The target, a NIPSNAP domain-containing protein from Pseudomonadota: MKNIIEIRSYQLKPGTGSEFHQLLHEKSLPLLATAGIDVVLATASLQTPDTYMLVRAYQSVLHCEQSQQAFYASDAWQNGPRAAILACIASCNTMVLAADATLIKSLRHHP

The starting antibody Fv: VH: QVQLVQSGAEVKKPGASVKVSCKAFGYSFLFSWLHWVRQAPGQGLEWVGWIIVLNGKTNYAQKFQGRVTMTRDTSISTAYMELSRLRSDDTAVYYCARFSEFNFREEIWGQGTMVTVSS VL: DIQMTQSPSSVSASVGDRVTIACRASESISNLVNWYQQRPGKAPQLLIYAASYLSSGVPSRFSGSGSGTDFTLTINSLQPEDFATYYCQQGFRQSLTFGGGTKLEIK

A model of the two together, with the target as the first chain:
């Protein structure tokens, strides 16, 4: 049962939004899914492709930290999209919020 | 305040071992990666390795494989680097550091621990 | 391992001067280079990450550039507090490597 969401907001290097989007969806998201990490939403801001949101769901704050530590230390990430993804990022901020199944479902299926 | 505080200077003979500690304050030690970097007197910076605090997974520089062991005790928010079969060229200041994963602005270094290896 | 070659190994300059320090990687590392300042007797401090982004609190007189294998750190108007040794460091792989350093002496 997933009780929290992590919201990560990326500020990307100017003009890299489309590249970041493509890398994330084609390389990072499949790896995250294989690692059992539930990506609820991954999309650019409507205001600019260079601001990007990634929302992931977890059972708890501990589960979030454990899952991410394991994933970002993995060979699949390190030898895969890591360098290309990091090259697009200027900065990021993260929030962890309480959530329930209704909120997560709505975010996942939002038109 | 967020900081890393290291153990005091050590003097060792060749062939001995040294264990340097690094205690974390003011942040979540459990969910961090810690790096160890050394600097011989008058020399540049040399990466020794890292440890993932949560699960204890390590990655060591090739030069130190077989001689270095990195561990941690999460109950006291402390990481350790042990270097065995010391040689005179292991004389250096040893730093622990928390490097930022995606927030490159949150890097923190310990004050350093001088390890002197002499006959 | 990725080798990082810095030049020059030392430079002497006056307050107000512009100084440029070069770093070359042995293979392409995209923009994943960091620059550190180390004052005597102190731990290194991060100045620049991802080739060109200033770390928090770093004065705007510092700048970085480059991509691929060739990178530069520039100090546009040297101040007395800029006396230090500067290191580049590749962040492209898990096994980090540092350049040999450039000692900046202020006249």

The site was mainly helical, spanning target L62 to A87, with loop residues K13 and I89 and strand residue A90 alongside. Numbering is sequential along each chain; antibody residues are marked heavy or light, and unmarked residues are the target's. All complexes were modeled, and the outcomes drawn from them are predictions, not measurements. Each step modified the parent, the best design up to that point.

Step 1, heavy L54A+N55V, changed a CDR-H2 leucine lying against Q66 and Q69 and an asparagine without a stable contact. Predicted affinity rose, and the variant became the parent. The alanine kept both contacts and hydrogen-bonded Q69 through its backbone, while the valine met Q66 and A70. Compact side chains probably let the loop settle against this helix.

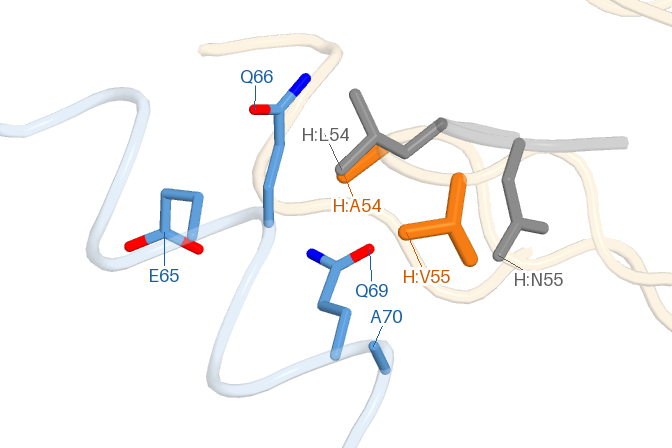
Heavy L54A+N55V near E65, Q66, Q69 and A70, with old side chains gray, new ones orange and target residues blue. Here and below, any dashes link polar atoms that lie close in one sampled model; the discussion ignores those that don't recur across predictions.

Step 2 combined heavy F31P+E101L with light Y53F. The phenylalanine had touched E65, the glutamate R82 (a salt bridge) and L86, and the tyrosine A90. The set was predicted to be severely damaging. No reliable pose emerged, so the cause remained unresolved.

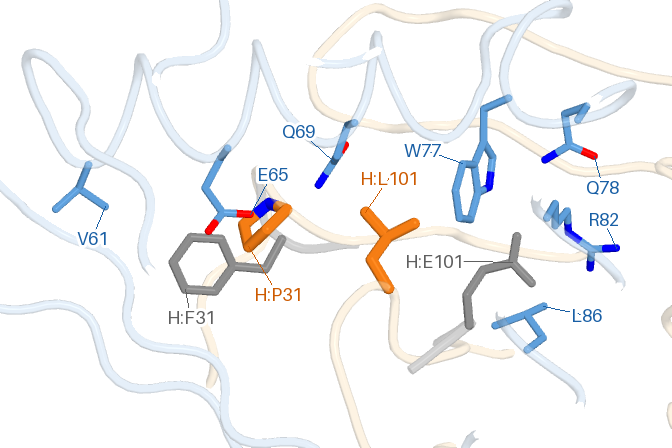
Heavy F31P+E101L, overlaid on the parent's pose, near E65, R82 and L86.

In step 3, heavy W33V + light R93N replaced a tryptophan resting on Y72 and A73 and an arginine grazing R82. Predicted affinity fell sharply. The antibody could not be placed with confidence; valine may have been too small to cover the tryptophan's patch.

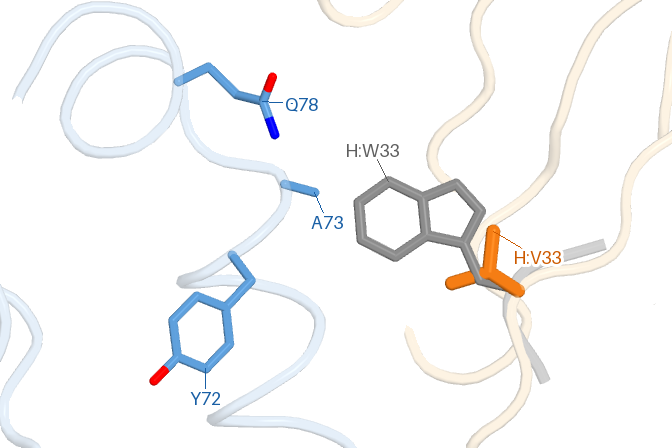
Heavy W33V, overlaid on the parent's pose, near Y72, A73 and Q78.

Step 4 paired heavy W33V with light N31M+Y53N, where the asparagine had hydrogen-bonded the A87 backbone and the tyrosine had touched A90. This was predicted to be strongly damaging, and the pose was uncertain. The shared tryptophan loss was a plausible cause, although it was never tested alone.

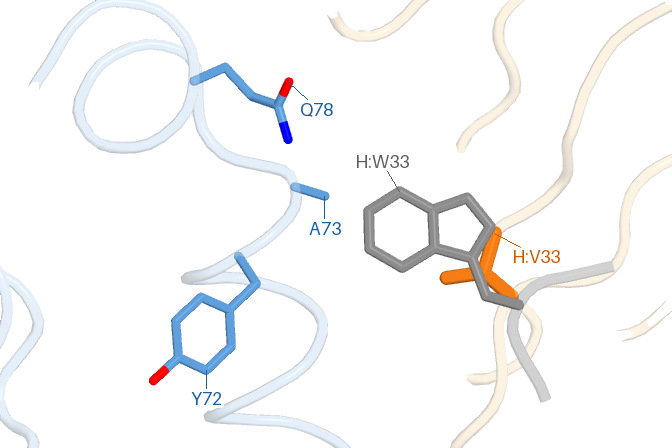
Heavy W33V in this variant, superposed on the parent's pose, beside Y72, A73 and Q78.

Step 5, heavy R105Q + light N31L+L32M, altered hydrogen-bond partners of N93 and A87 and a leucine covering A83 and L86. Predicted affinity fell steeply. The glutamine disengaged, light L31 turned to K13, and light M32 retained only L86, suggesting a loosened CDR-L1 grip on the helix.

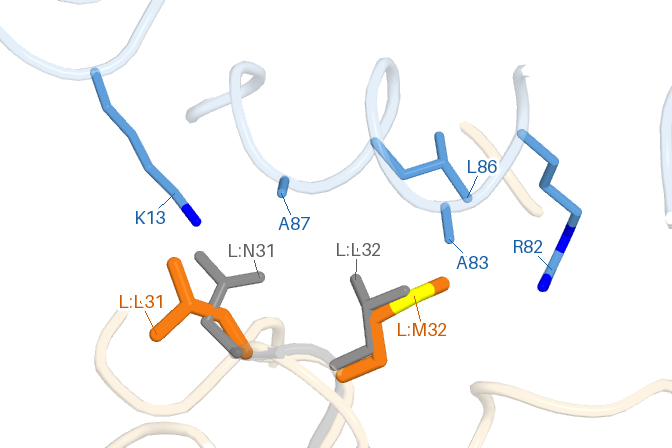
Light N31L+L32M with K13, A83, L86 and A87.

Heavy F31L + light L32T, step 6, replaced the ring against E65 and the leucine on A83 and L86. A large fall in predicted affinity followed. The pose changed: heavy L31 now lay on A83, L86 and A87, while light T32 had no lasting contact. The original orientation apparently depended on one or both replaced residues.

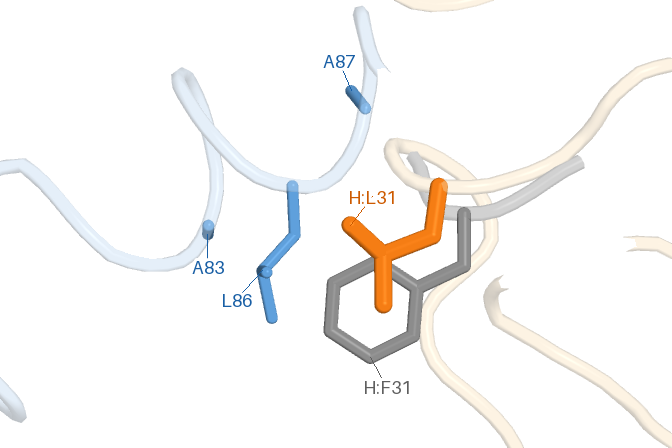
Heavy F31L near A83, L86 and A87, with the parent overlaid on the new pose.

Step 7 made heavy E101D+F102L in CDR-H3. The glutamate had paired with R82, and the phenylalanine had sat among R8, Y10, Y72, L86, I89 and C92. The pair was predicted to be highly damaging. Aspartate made no steady contact, and leucine reached only Y72, W77 and L86. Although neighbors gained contacts, the smaller residues probably fitted this pocket poorly.

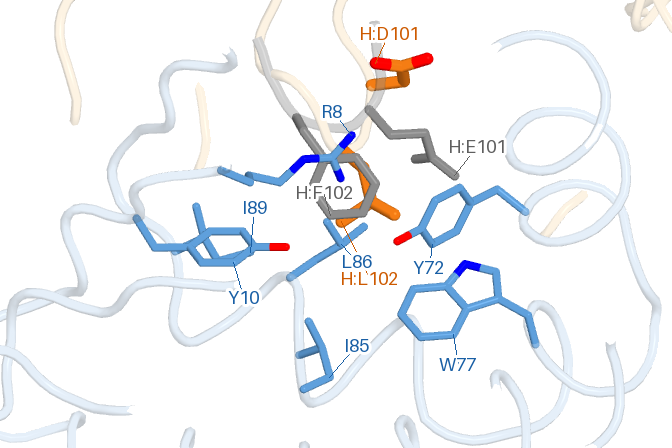
Heavy E101D+F102L among R8, Y10, Y72, W77, L86 and I89.

In step 8, heavy R105G + light Q94K removed the arginine bonded to N93 and a glutamine touching Q78. Predicted affinity was essentially unchanged, and the parent was retained. The lysine formed a salt bridge with D75, perhaps offsetting the lost bond to N93 and lost backbone bonds to Q69.

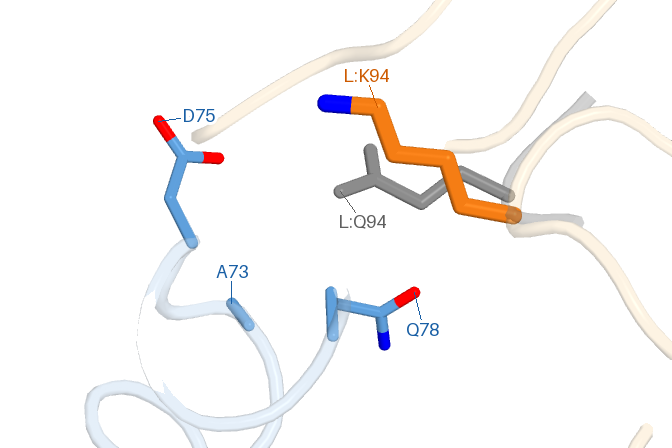
Light Q94K with A73, D75 and Q78.

Step 9 introduced heavy I52A + light R93T+Q94K. The isoleucine had contacted Q69 and A73, the arginine had brushed R82, and the glutamine had met Q78. The combination was predicted to be advantageous and was carried forward. Lysine bridged to D75 while keeping Q78, and threonine stayed peripheral. Alanine kept Q69 and possibly made room for neighbors, since heavy S32 and W33 now engaged Q69 and heavy W50 reached A73.

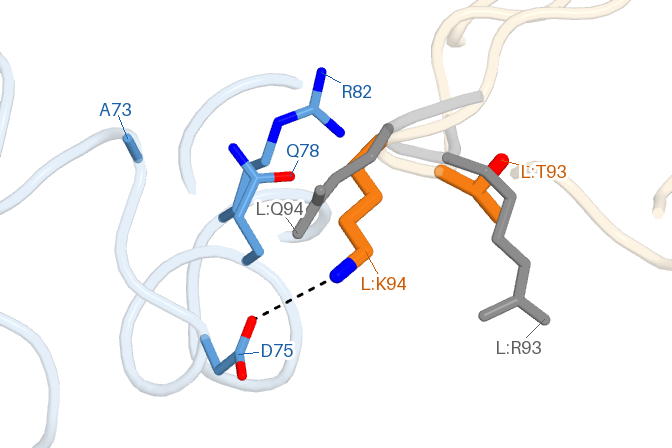
Light R93T+Q94K with A73, D75, Q78 and R82.

Step 10, light L32T+F92M, changed the leucine on A83 and L86 and a phenylalanine contacting R82 and A83. Predicted affinity fell substantially. Methionine preserved the phenylalanine's contacts, whereas threonine lost the helix and light N31 lost its bond to A87. The short, polar threonine was therefore the likelier cause.

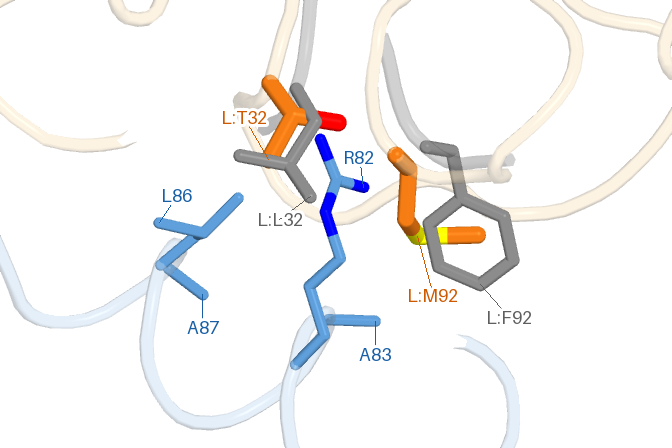
Light L32T+F92M with R82, A83, L86 and A87.

Step 11 applied light S30L+Y53E to a serine skimming A87 and a tyrosine against K13 and A90. Predicted affinity rose, giving a new parent. Leucine covered A83 and A87, and glutamate added a salt bridge with K13. Either may have helped, since one matched a nonpolar patch and the other a positive charge.

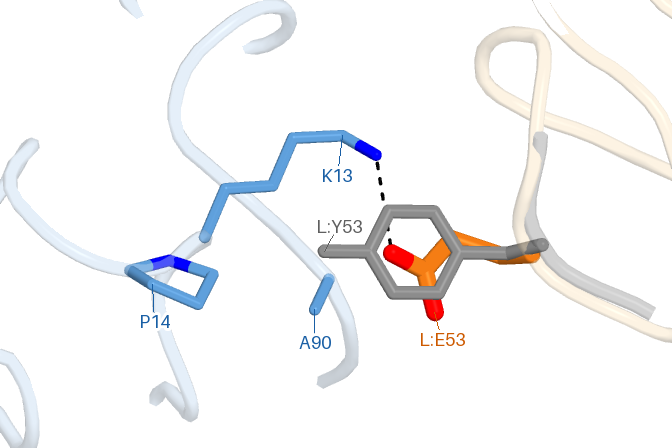
Light Y53E with K13, P14 and A90.

In step 12, heavy A54H+E101N replaced the alanine against Q66 and Q69 and the glutamate, then hydrogen-bonded to W77. The edits were predicted to be very damaging, and no dependable pose was available to explain why. Asparagine, like aspartate, may have been too short.

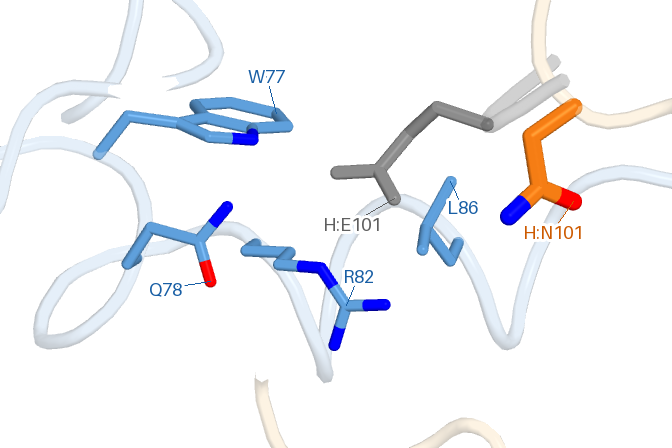
Heavy E101N, overlaid on the parent's pose, near W77, Q78, R82 and L86.

Step 13, heavy S32Y + light G91I, enlarged residues whose backbones bonded to Q69 and R82, respectively. It was predicted to be advantageous, and both edits entered the parent. Those bonds persisted, heavy F31 gained V61 and V96, and heavy W50 met A73. The new side chains added no direct contacts, so the benefit may have come from loop shape.

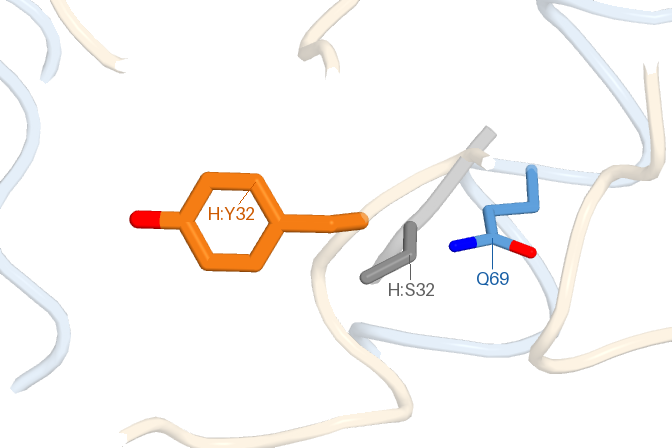
Heavy S32Y beside Q69.

Heavy A52I + light E53D formed step 14, changing the alanine on Q69 and the glutamate paired with K13. Predicted affinity fell. Aspartate kept the salt bridge and isoleucine reached A73, but heavy W50 lost A73 and heavy V53 its backbone bond to Q69. Crowding by isoleucine would be consistent with step 9, though aspartate may have contributed.

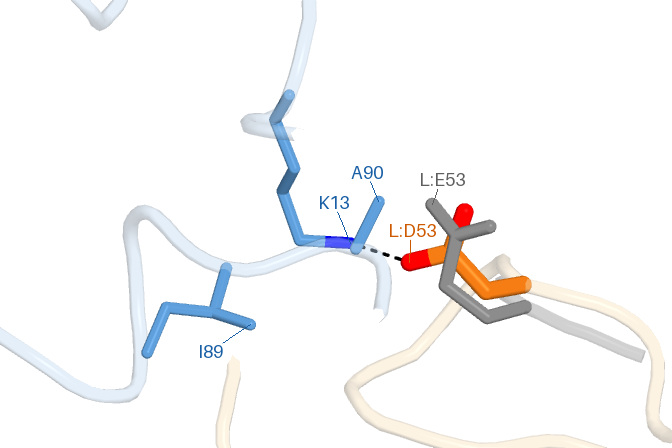
Light E53D with K13, I89 and A90.

Step 15 made heavy A54P + light L30F, at an alanine whose backbone bonded to Q69 and a leucine on A83 and A87. This was predicted to be damaging. Phenylalanine added A84, but backbone bonds to Q69 vanished at heavy positions 30, 32 and 54. Proline, which lacks an amide hydrogen, probably disturbed that network.

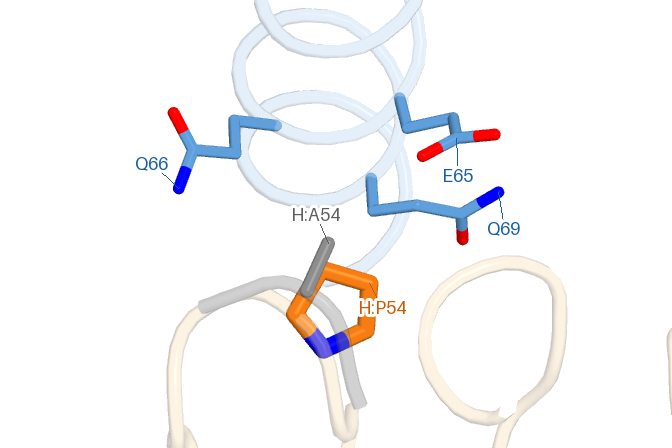
Heavy A54P with E65, Q66 and Q69.

Step 16, heavy K57F + light A50M+F92R, replaced a lysine bonded to the A73 backbone and residues whose own backbones bonded to K13 and R82. The edits were predicted to be tolerated, with no clear gain, and were not kept. Phenylalanine lay on A70 and A73, and methionine reached L86. Both light-chain backbone bonds survived, which may explain the tolerance.

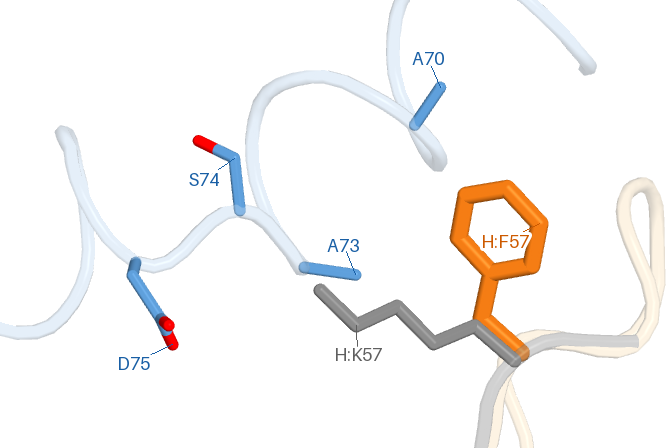
Heavy K57F with A70, A73, S74 and D75.

In step 17, heavy A54F+E101Q changed the alanine against E65, Q66 and Q69 and the glutamate engaging W77 and R82. Predicted affinity held about level, and the parent stayed. Phenylalanine kept the backbone bond to Q69 and added L62, while glutamine made only glancing contacts. Either the charge was dispensable or the ring compensated for its loss.

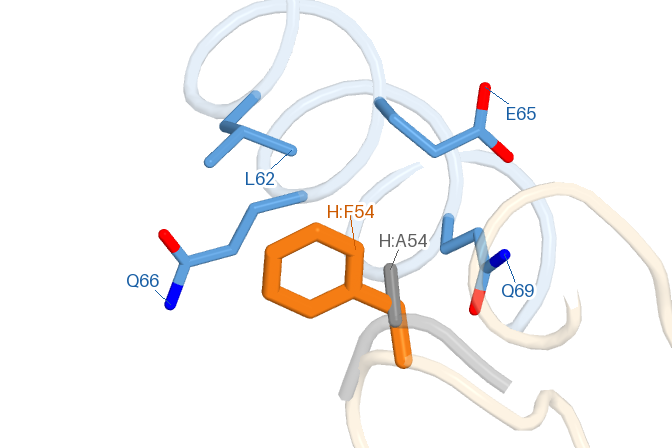
Heavy A54F with L62, E65, Q66 and Q69.

The best design came from step 13 and carried heavy S32Y+I52A+L54A+N55V and light S30L+Y53E+G91I+R93T+Q94K. Its interface was modeled with confidence, and its predicted affinity was far above that of the starting design.

Its sequence: VH: QVQLVQSGAEVKKPGASVKVSCKAFGYSFLFYWLHWVRQAPGQGLEWVGWIAVAVGKTNYAQKFQGRVTMTRDTSISTAYMELSRLRSDDTAVYYCARFSEFNFREEIWGQGTMVTVSS VL: DIQMTQSPSSVSASVGDRVTIACRASESILNLVNWYQQRPGKAPQLLIYAASELSSGVPSRFSGSGSGTDFTLTINSLQPEDFATYYCQQIFTKSLTFGGGTKLEIK

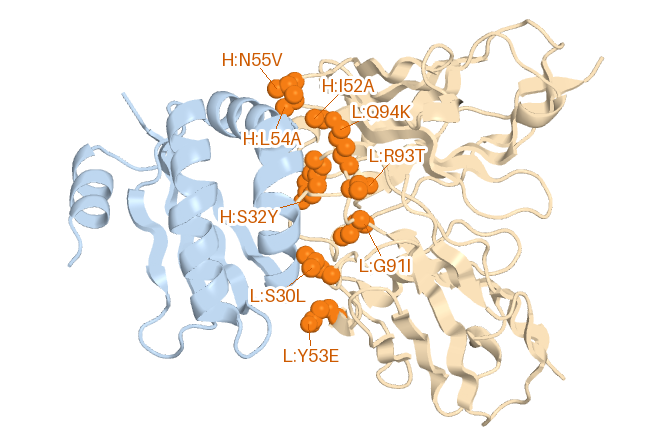
The final complex, with the target pale blue, the antibody pale orange and side chains differing from the start as orange spheres.

Overall, the predictions favored a nonpolar core with complementary charges around it, although edits were always made in groups. The core comprised aromatic heavy W33 on Y72 and A73, heavy F102 among Y72, W77, L86 and I89, heavy F31 near V61, and leucines at light 30 and 32 over A83 and A87. An acid at light 53 faced K13, a lysine at light 94 faced D75, and light N31 bonded to the A87 backbone. Q69 gathered backbone hydrogen bonds from CDR-H1 and CDR-H2, where alanine at heavy 52 and 54 and valine at heavy 55 were favored.

The predictions disfavored variants that shrank heavy F31, W33 or F102, replaced light N31 or L32, or put proline at heavy 54. At heavy 101, glutamate or the equally long glutamine was compatible, whereas aspartate, asparagine and leucine appeared only in designs with much lower predicted affinity. Heavy 57 and 105 and light 50 and 92 seemed more open to change.